Side-chain recognition between a minibinder and a YlxR domain

The target was a YlxR domain-containing protein from the Terrabacteria group.

Target sequence: MKKVPQRMCVGCGQMRPKKELIRIVRTPEGAIELDTSPSGKRPGRGAYLCPDSQCLAKAVKGKRLERSLEQPISDEVWTQLEAQLGTVKAE

Starting minibinder sequence: GGGDEEEDEIVEYVAGAIFEYLRPYVLRYLRRHPRASSRRLRRHFRRRTRRAARRLLRRLGVRFTRRLYRRIARTYFDMLSSSAYVFLENYLNQ

Modelled complex:
Amino acid sequence: MKKVPQRMCVGCGQMRPKKELIRIVRTPEGAIELDTSPSGKRPGRGAYLCPDSQCLAKAVKGKRLERSLEQPISDEVWTQLEAQLGTVKAE
Amino acid sequence: GGGDEEEDEIVEYVAGAIFEYLRPYVLRYLRRHPRASSRRLRRHFRRRTRRAARRLLRRLGVRFTRRLYRRIARTYFDMLSSSAYVFLENYLNQ
């Protein structure tokens, strides 16, 4: 078993090593956040994304993130996700 | 330590194999039911996922346990939720 784990970015659709992607999680309480834990194992439904605001925009505008998480992504939530993404990227 | 890393590798390998094995069936289902929710997909494929996991673990000589299966299934269904609608859009719109 020597292959690196792969996931598909919900924004651009590219398969990438899991470690290069950030997990977006819908918590059991209904919050939508980046999963910044080292393990990537926060409880909830997850989707994977490149650490790139263009991929986030694609996922939101295309309704892919909404369908994957089964919850609407409001403008407020989108703004919060962009802020969290900026913190991870060290903009 | 080393046992946790080995179990993580087993989980990723088996979930990845299930993902590749079920991909054509998931796509066919979504073409027939383009409004299916992630929950409906998980429910529809639950038995096939468990059967595939049991078969793959047997081939690896790894004991099927409920705990290990839950880890595999969680990993697979997260992969499914993240990718299914990208697959459908790319496949049908190109």

All structures were modelled, and whether a mutation strengthened, weakened or maintained binding was decided by computation rather than experiment.

The first variant, Glu89→Asn in binder helix 3, was predicted to destabilize the complex relative to the starting design, which remained the baseline. Glutamate had rested against target Arg64 and formed a salt bridge with it. A shorter, neutral amide cannot pair charges, but the variant could not be placed reliably, so its contacts were unknown.

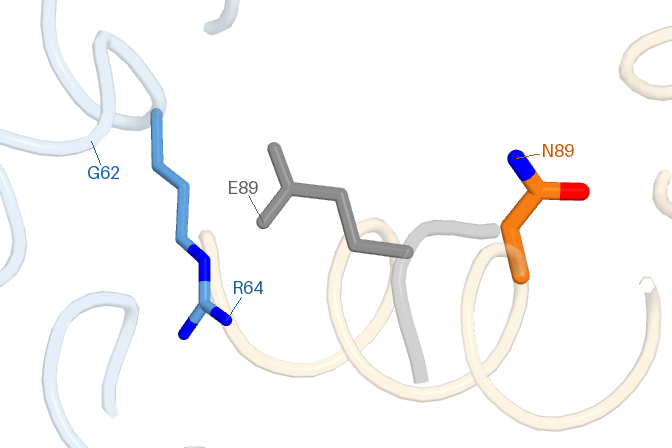
Glu89→Asn overlaid on the baseline pose near target Gly62 and Arg64, with the old side chain gray, the new one orange and target residues blue. Each close-up shows one of several predicted models, with close polar atoms joined by dashes; some don't hold up in repeat predictions, and the text doesn't count them.

Glu12→Asp, in helix 1, came out behind in the prediction. Glutamate had lain against target Pro5 and bridged to target Arg7 and Lys18. Aspartate keeps the charge but is one methylene shorter, so reach may have mattered, though no dependable model of the complex emerged.

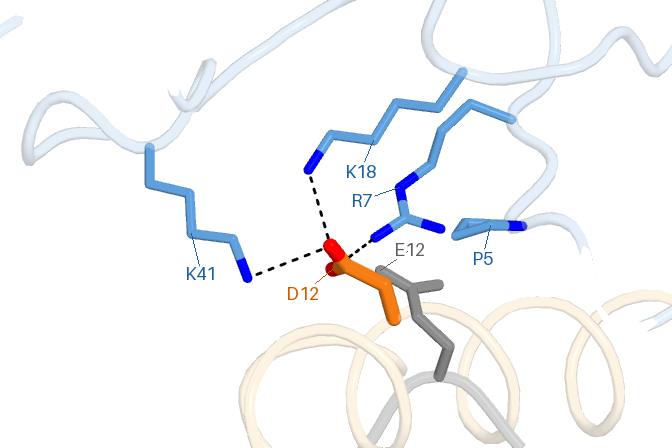
Glu12→Asp beside target Pro5, Arg7, Lys18 and Lys41.

With Gly16→Asn in helix 1 and Tyr85→His in helix 3, the modelled interaction became much stronger, and both entered the baseline. Where glycine had made no lasting contact, asparagine hydrogen-bonded to the backbone of target Gln6. Histidine leaned on target Arg67, as tyrosine had. Binder Ser81 and Ser82 gained hydrogen bonds to target Arg45 and Ser68, respectively, while binder Pro34 and Ser38 lost theirs to target Arg67. This variant alone could not divide the credit between the mutations.

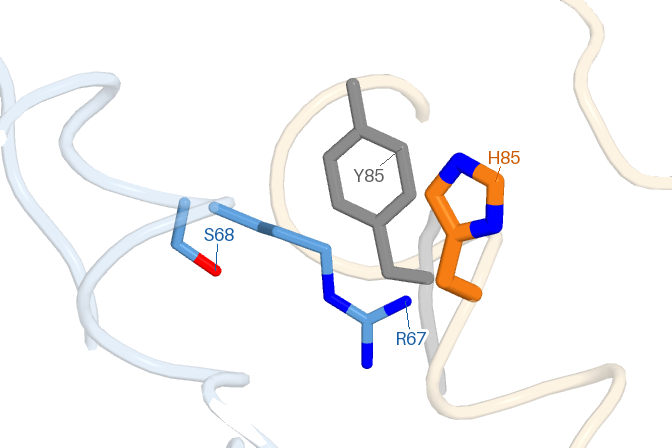
Tyr85→His beside target Arg67 and Ser68.

Glu89→Ser weakened the modelled interaction. In the new baseline, glutamate formed salt bridges with both target Arg64 and Arg67, whereas serine only grazed Arg64. Together with the asparagine result, this suggested that the basic patch favored a long, acidic side chain.

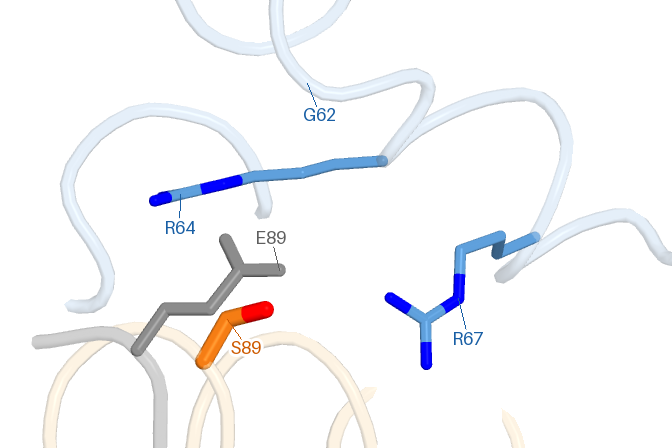
Glu89→Ser beside target Gly62, Arg64 and Arg67.

Ser81→Gly, in helix 3, was predicted to stabilize the complex and was carried forward. Serine's hydrogen bond to target Arg45 disappeared, but binder Ser38 took up that arginine, and binder Phe19 settled against target Met8. Removing the side chain may have let the surrounding helices seat better.

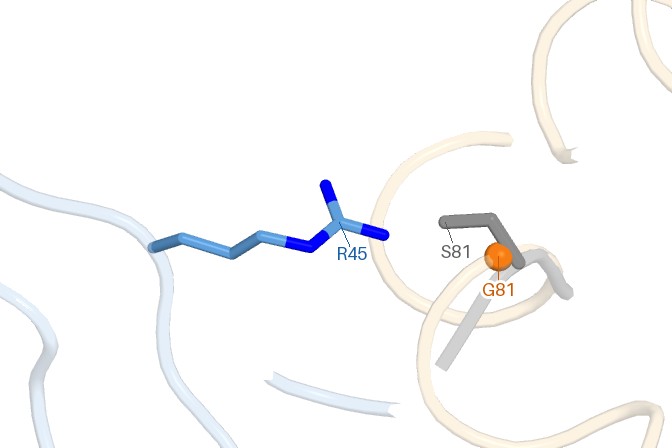
Ser81→Gly beside target Arg45.

The pair Phe19→Asn in helix 1 and Thr75→Ile in helix 3 came out far behind in the prediction. The phenyl ring had covered target Met8 and Met15, while asparagine found no stable partner. Binder position 75 only brushed target Arg7 with either side chain, and binder Ser38 and Ser82 lost hydrogen bonds. Uncovering the nonpolar methionines was a plausible cause, although neither mutation was tested alone.

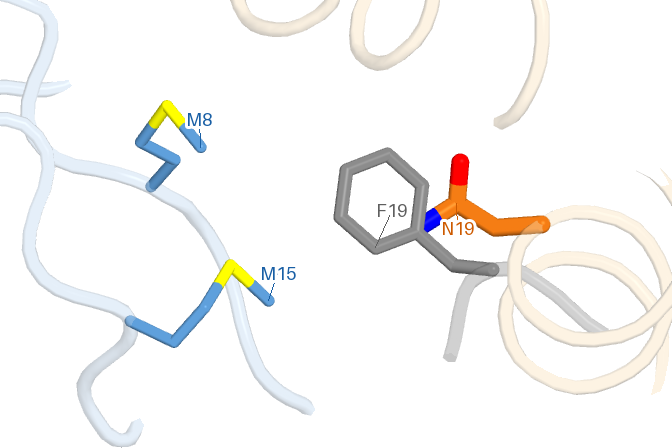
Phe19→Asn beside target Met8 and Met15.

The modelled interaction grew weaker with Tyr13→Gln in helix 1. Tyrosine had packed against target Met1, whereas glutamine made only a glancing contact with target Lys2. A broad aromatic face probably suited the methionine better than a flexible polar chain did.

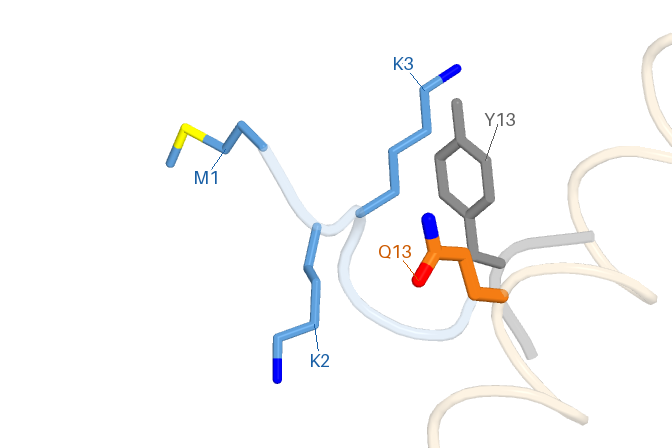
Tyr13→Gln beside target Met1, Lys2 and Lys3.

His85→Tyr, a return to the starting residue, was predicted to destabilize the complex. By this stage histidine nestled among target Arg64, Arg67 and Ser68, hydrogen-bonding to Ser68 and the Arg64 backbone. Tyrosine retained only the packing against Arg67. The comparison isolated a contribution from histidine, whose compact ring apparently placed polar atoms where the larger phenol could not.

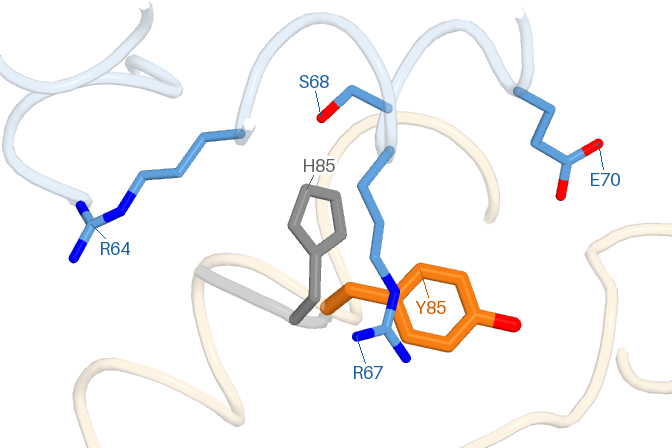
His85→Tyr beside target Arg64, Arg67, Ser68 and Glu70.

Asn16→Asp made the modelled interaction much weaker. Aspartate kept a hydrogen bond to the target Gln6 backbone and added contact with target Pro5 and a salt bridge to target Arg7, while binder Phe19 slipped off target Met8. These contacts did not readily explain so large a loss. One possibility was that stripping water from the carboxylate cost more than the ion pair returned.

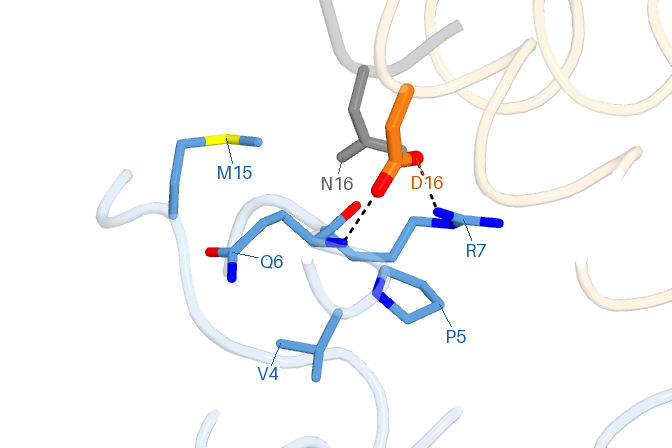
Asn16→Asp beside target Val4, Pro5, Gln6, Arg7 and Met15.

Glu9→Leu and Phe19→Pro, both in helix 1, were together predicted to destabilize the complex severely. Binder Glu9 had made no persistent contact, whereas Phe19 had lain across target Met8 and Met15. No trustworthy arrangement was obtained for the variant. Proline removed the ring and may have distorted the helix, but a contribution from leucine could not be excluded.

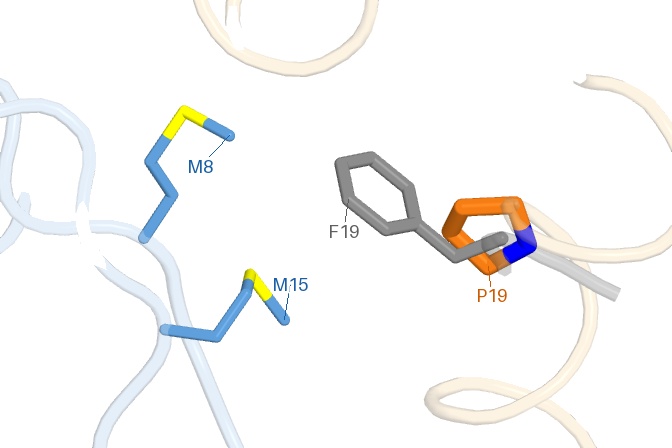
Phe19→Pro overlaid on the baseline pose near target Met8 and Met15.

His85→Asp fell far behind the baseline in the prediction. Aspartate formed a salt bridge with target Arg67 but surrendered histidine's packing and hydrogen bonds with target Arg64 and Ser68. Binder Ser38, Ser82 and Asn90 also lost a hydrogen bond each. Complementary charge seemed a poor substitute for a ring that fitted several neighbors at once.

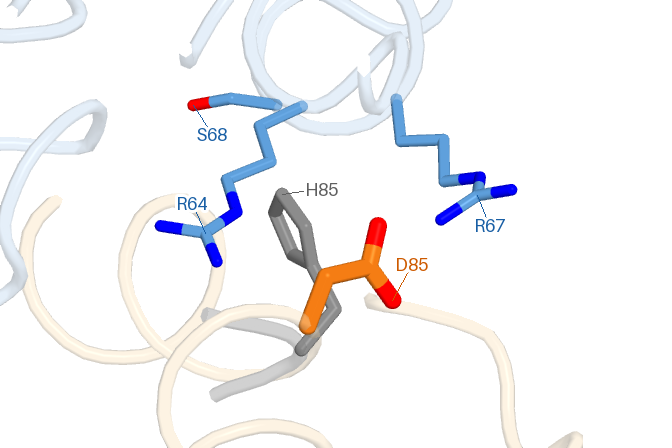
His85→Asp beside target Arg64, Arg67 and Ser68.

Pro34→Lys, in the loop before helix 2, left the modelled interaction weaker. Proline had scarcely reached target Arg67, and lysine made no consistent contact, so the interface offered little explanation. A looser loop or extra positive charge near a basic target might have been responsible.

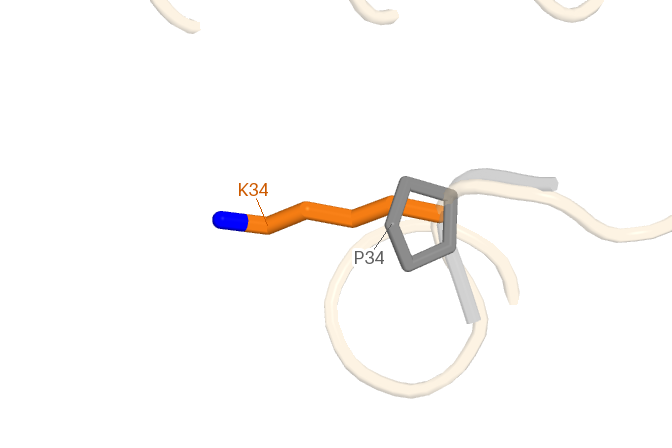
Pro34→Lys, with no target residue near enough to be drawn.

Phe87→Leu, in helix 3, came out ahead in the prediction and joined the baseline. Both side chains packed against target Met8, so the contacts did not reveal the reason. The smaller, branched leucine may have fitted more comfortably while keeping the site hydrophobic.

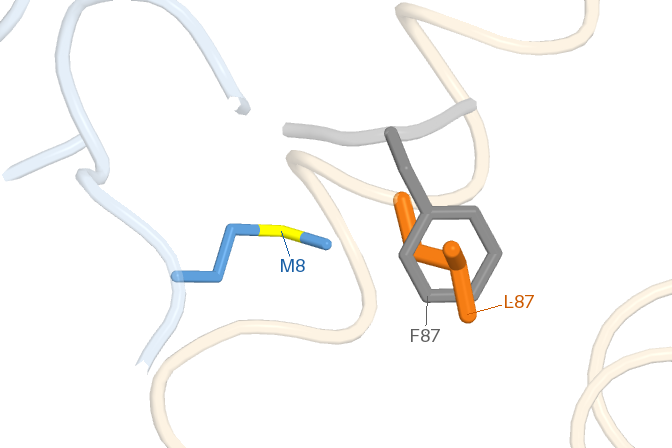
Phe87→Leu beside target Met8.

Glu12→Pro was predicted to destabilize the complex greatly. Proline still touched target Pro5, but the salt bridges to target Arg7 and Lys18 vanished, as did the one between binder Asp8 and target Lys41. Read alongside the aspartate variant, this pointed to a need for both charge and length, with helix strain a possible added cost.

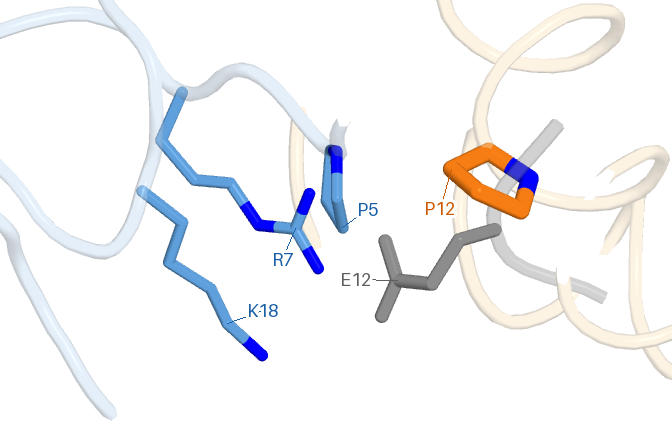
Glu12→Pro beside target Pro5, Arg7 and Lys18.

With Ser83→Leu in helix 3, the modelled interaction became far weaker. Both residues lay against target Met8, and no lost contact accounted for the result. Leucine may have been too bulky for a spot where binder Val86 and Leu87 already crowded around the same methionine.

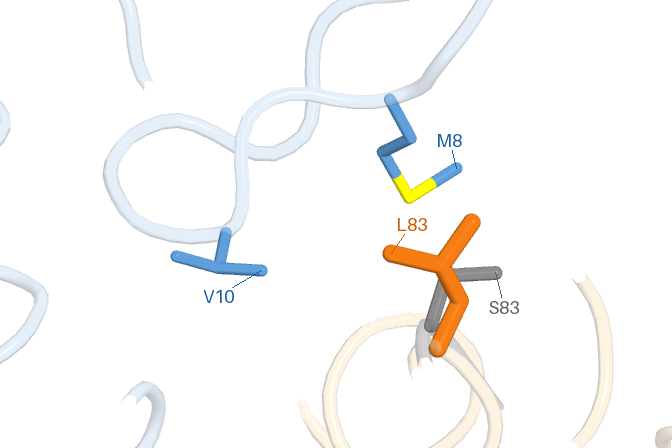
Ser83→Leu beside target Met8 and Val10.

Gly81→Ser combined with Ser82→Pro, in helix 3, came out about level in the prediction, and the baseline was retained. The restored serine only skimmed target Arg45, as glycine had. Proline preserved the backbone hydrogen bond to target Ser68 and also packed against that residue, while binder His85 traded its packing there for a hydrogen bond to the backbone. Since glycine had earlier outperformed serine, opposing effects may have cancelled.

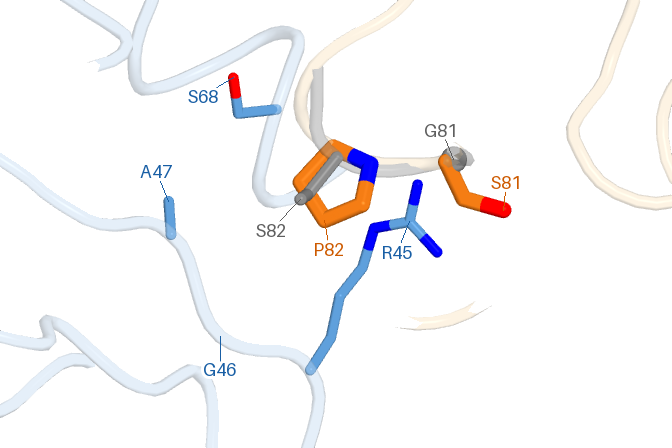
Gly81→Ser and Ser82→Pro beside target Arg45, Gly46, Ala47 and Ser68.

The best design overall carried Gly16→Asn, Ser81→Gly, Tyr85→His and Phe87→Leu. It came out far ahead of the start in the prediction, with a confidently modelled interface.

Final minibinder sequence: GGGDEEEDEIVEYVANAIFEYLRPYVLRYLRRHPRASSRRLRRHFRRRTRRAARRLLRRLGVRFTRRLYRRIARTYFDMLGSSAHVLLENYLNQ

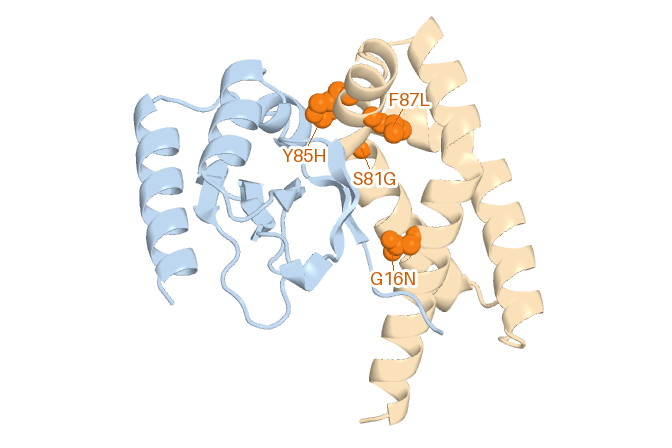
The whole final complex, with the target pale blue, the binder pale orange and the side chains that differ from the start as orange spheres.

The predictions favored an interface carried mainly by binder helices 1 and 3. Long acidic side chains at binder positions 12 and 89 reached target Arg7, Lys18 and Arg64. A neutral asparagine at binder position 16 and a histidine at 85 supplied hydrogen bonds to the target backbone. The target's methionines were best matched by an aromatic ring at binder position 13, leucine at 87 and, on the evidence of paired mutations only, phenylalanine at 19. Small residues suited binder positions 81 and 83.

The predictions disfavored shortening or neutralizing either glutamate, adding bulk at binder position 83, replacing the loop proline with lysine, and placing aspartate at 16 or 85, even though it made a new salt bridge. Variants with proline in helix 1 fared badly, whereas proline at binder position 82 was tolerated alongside serine at 81.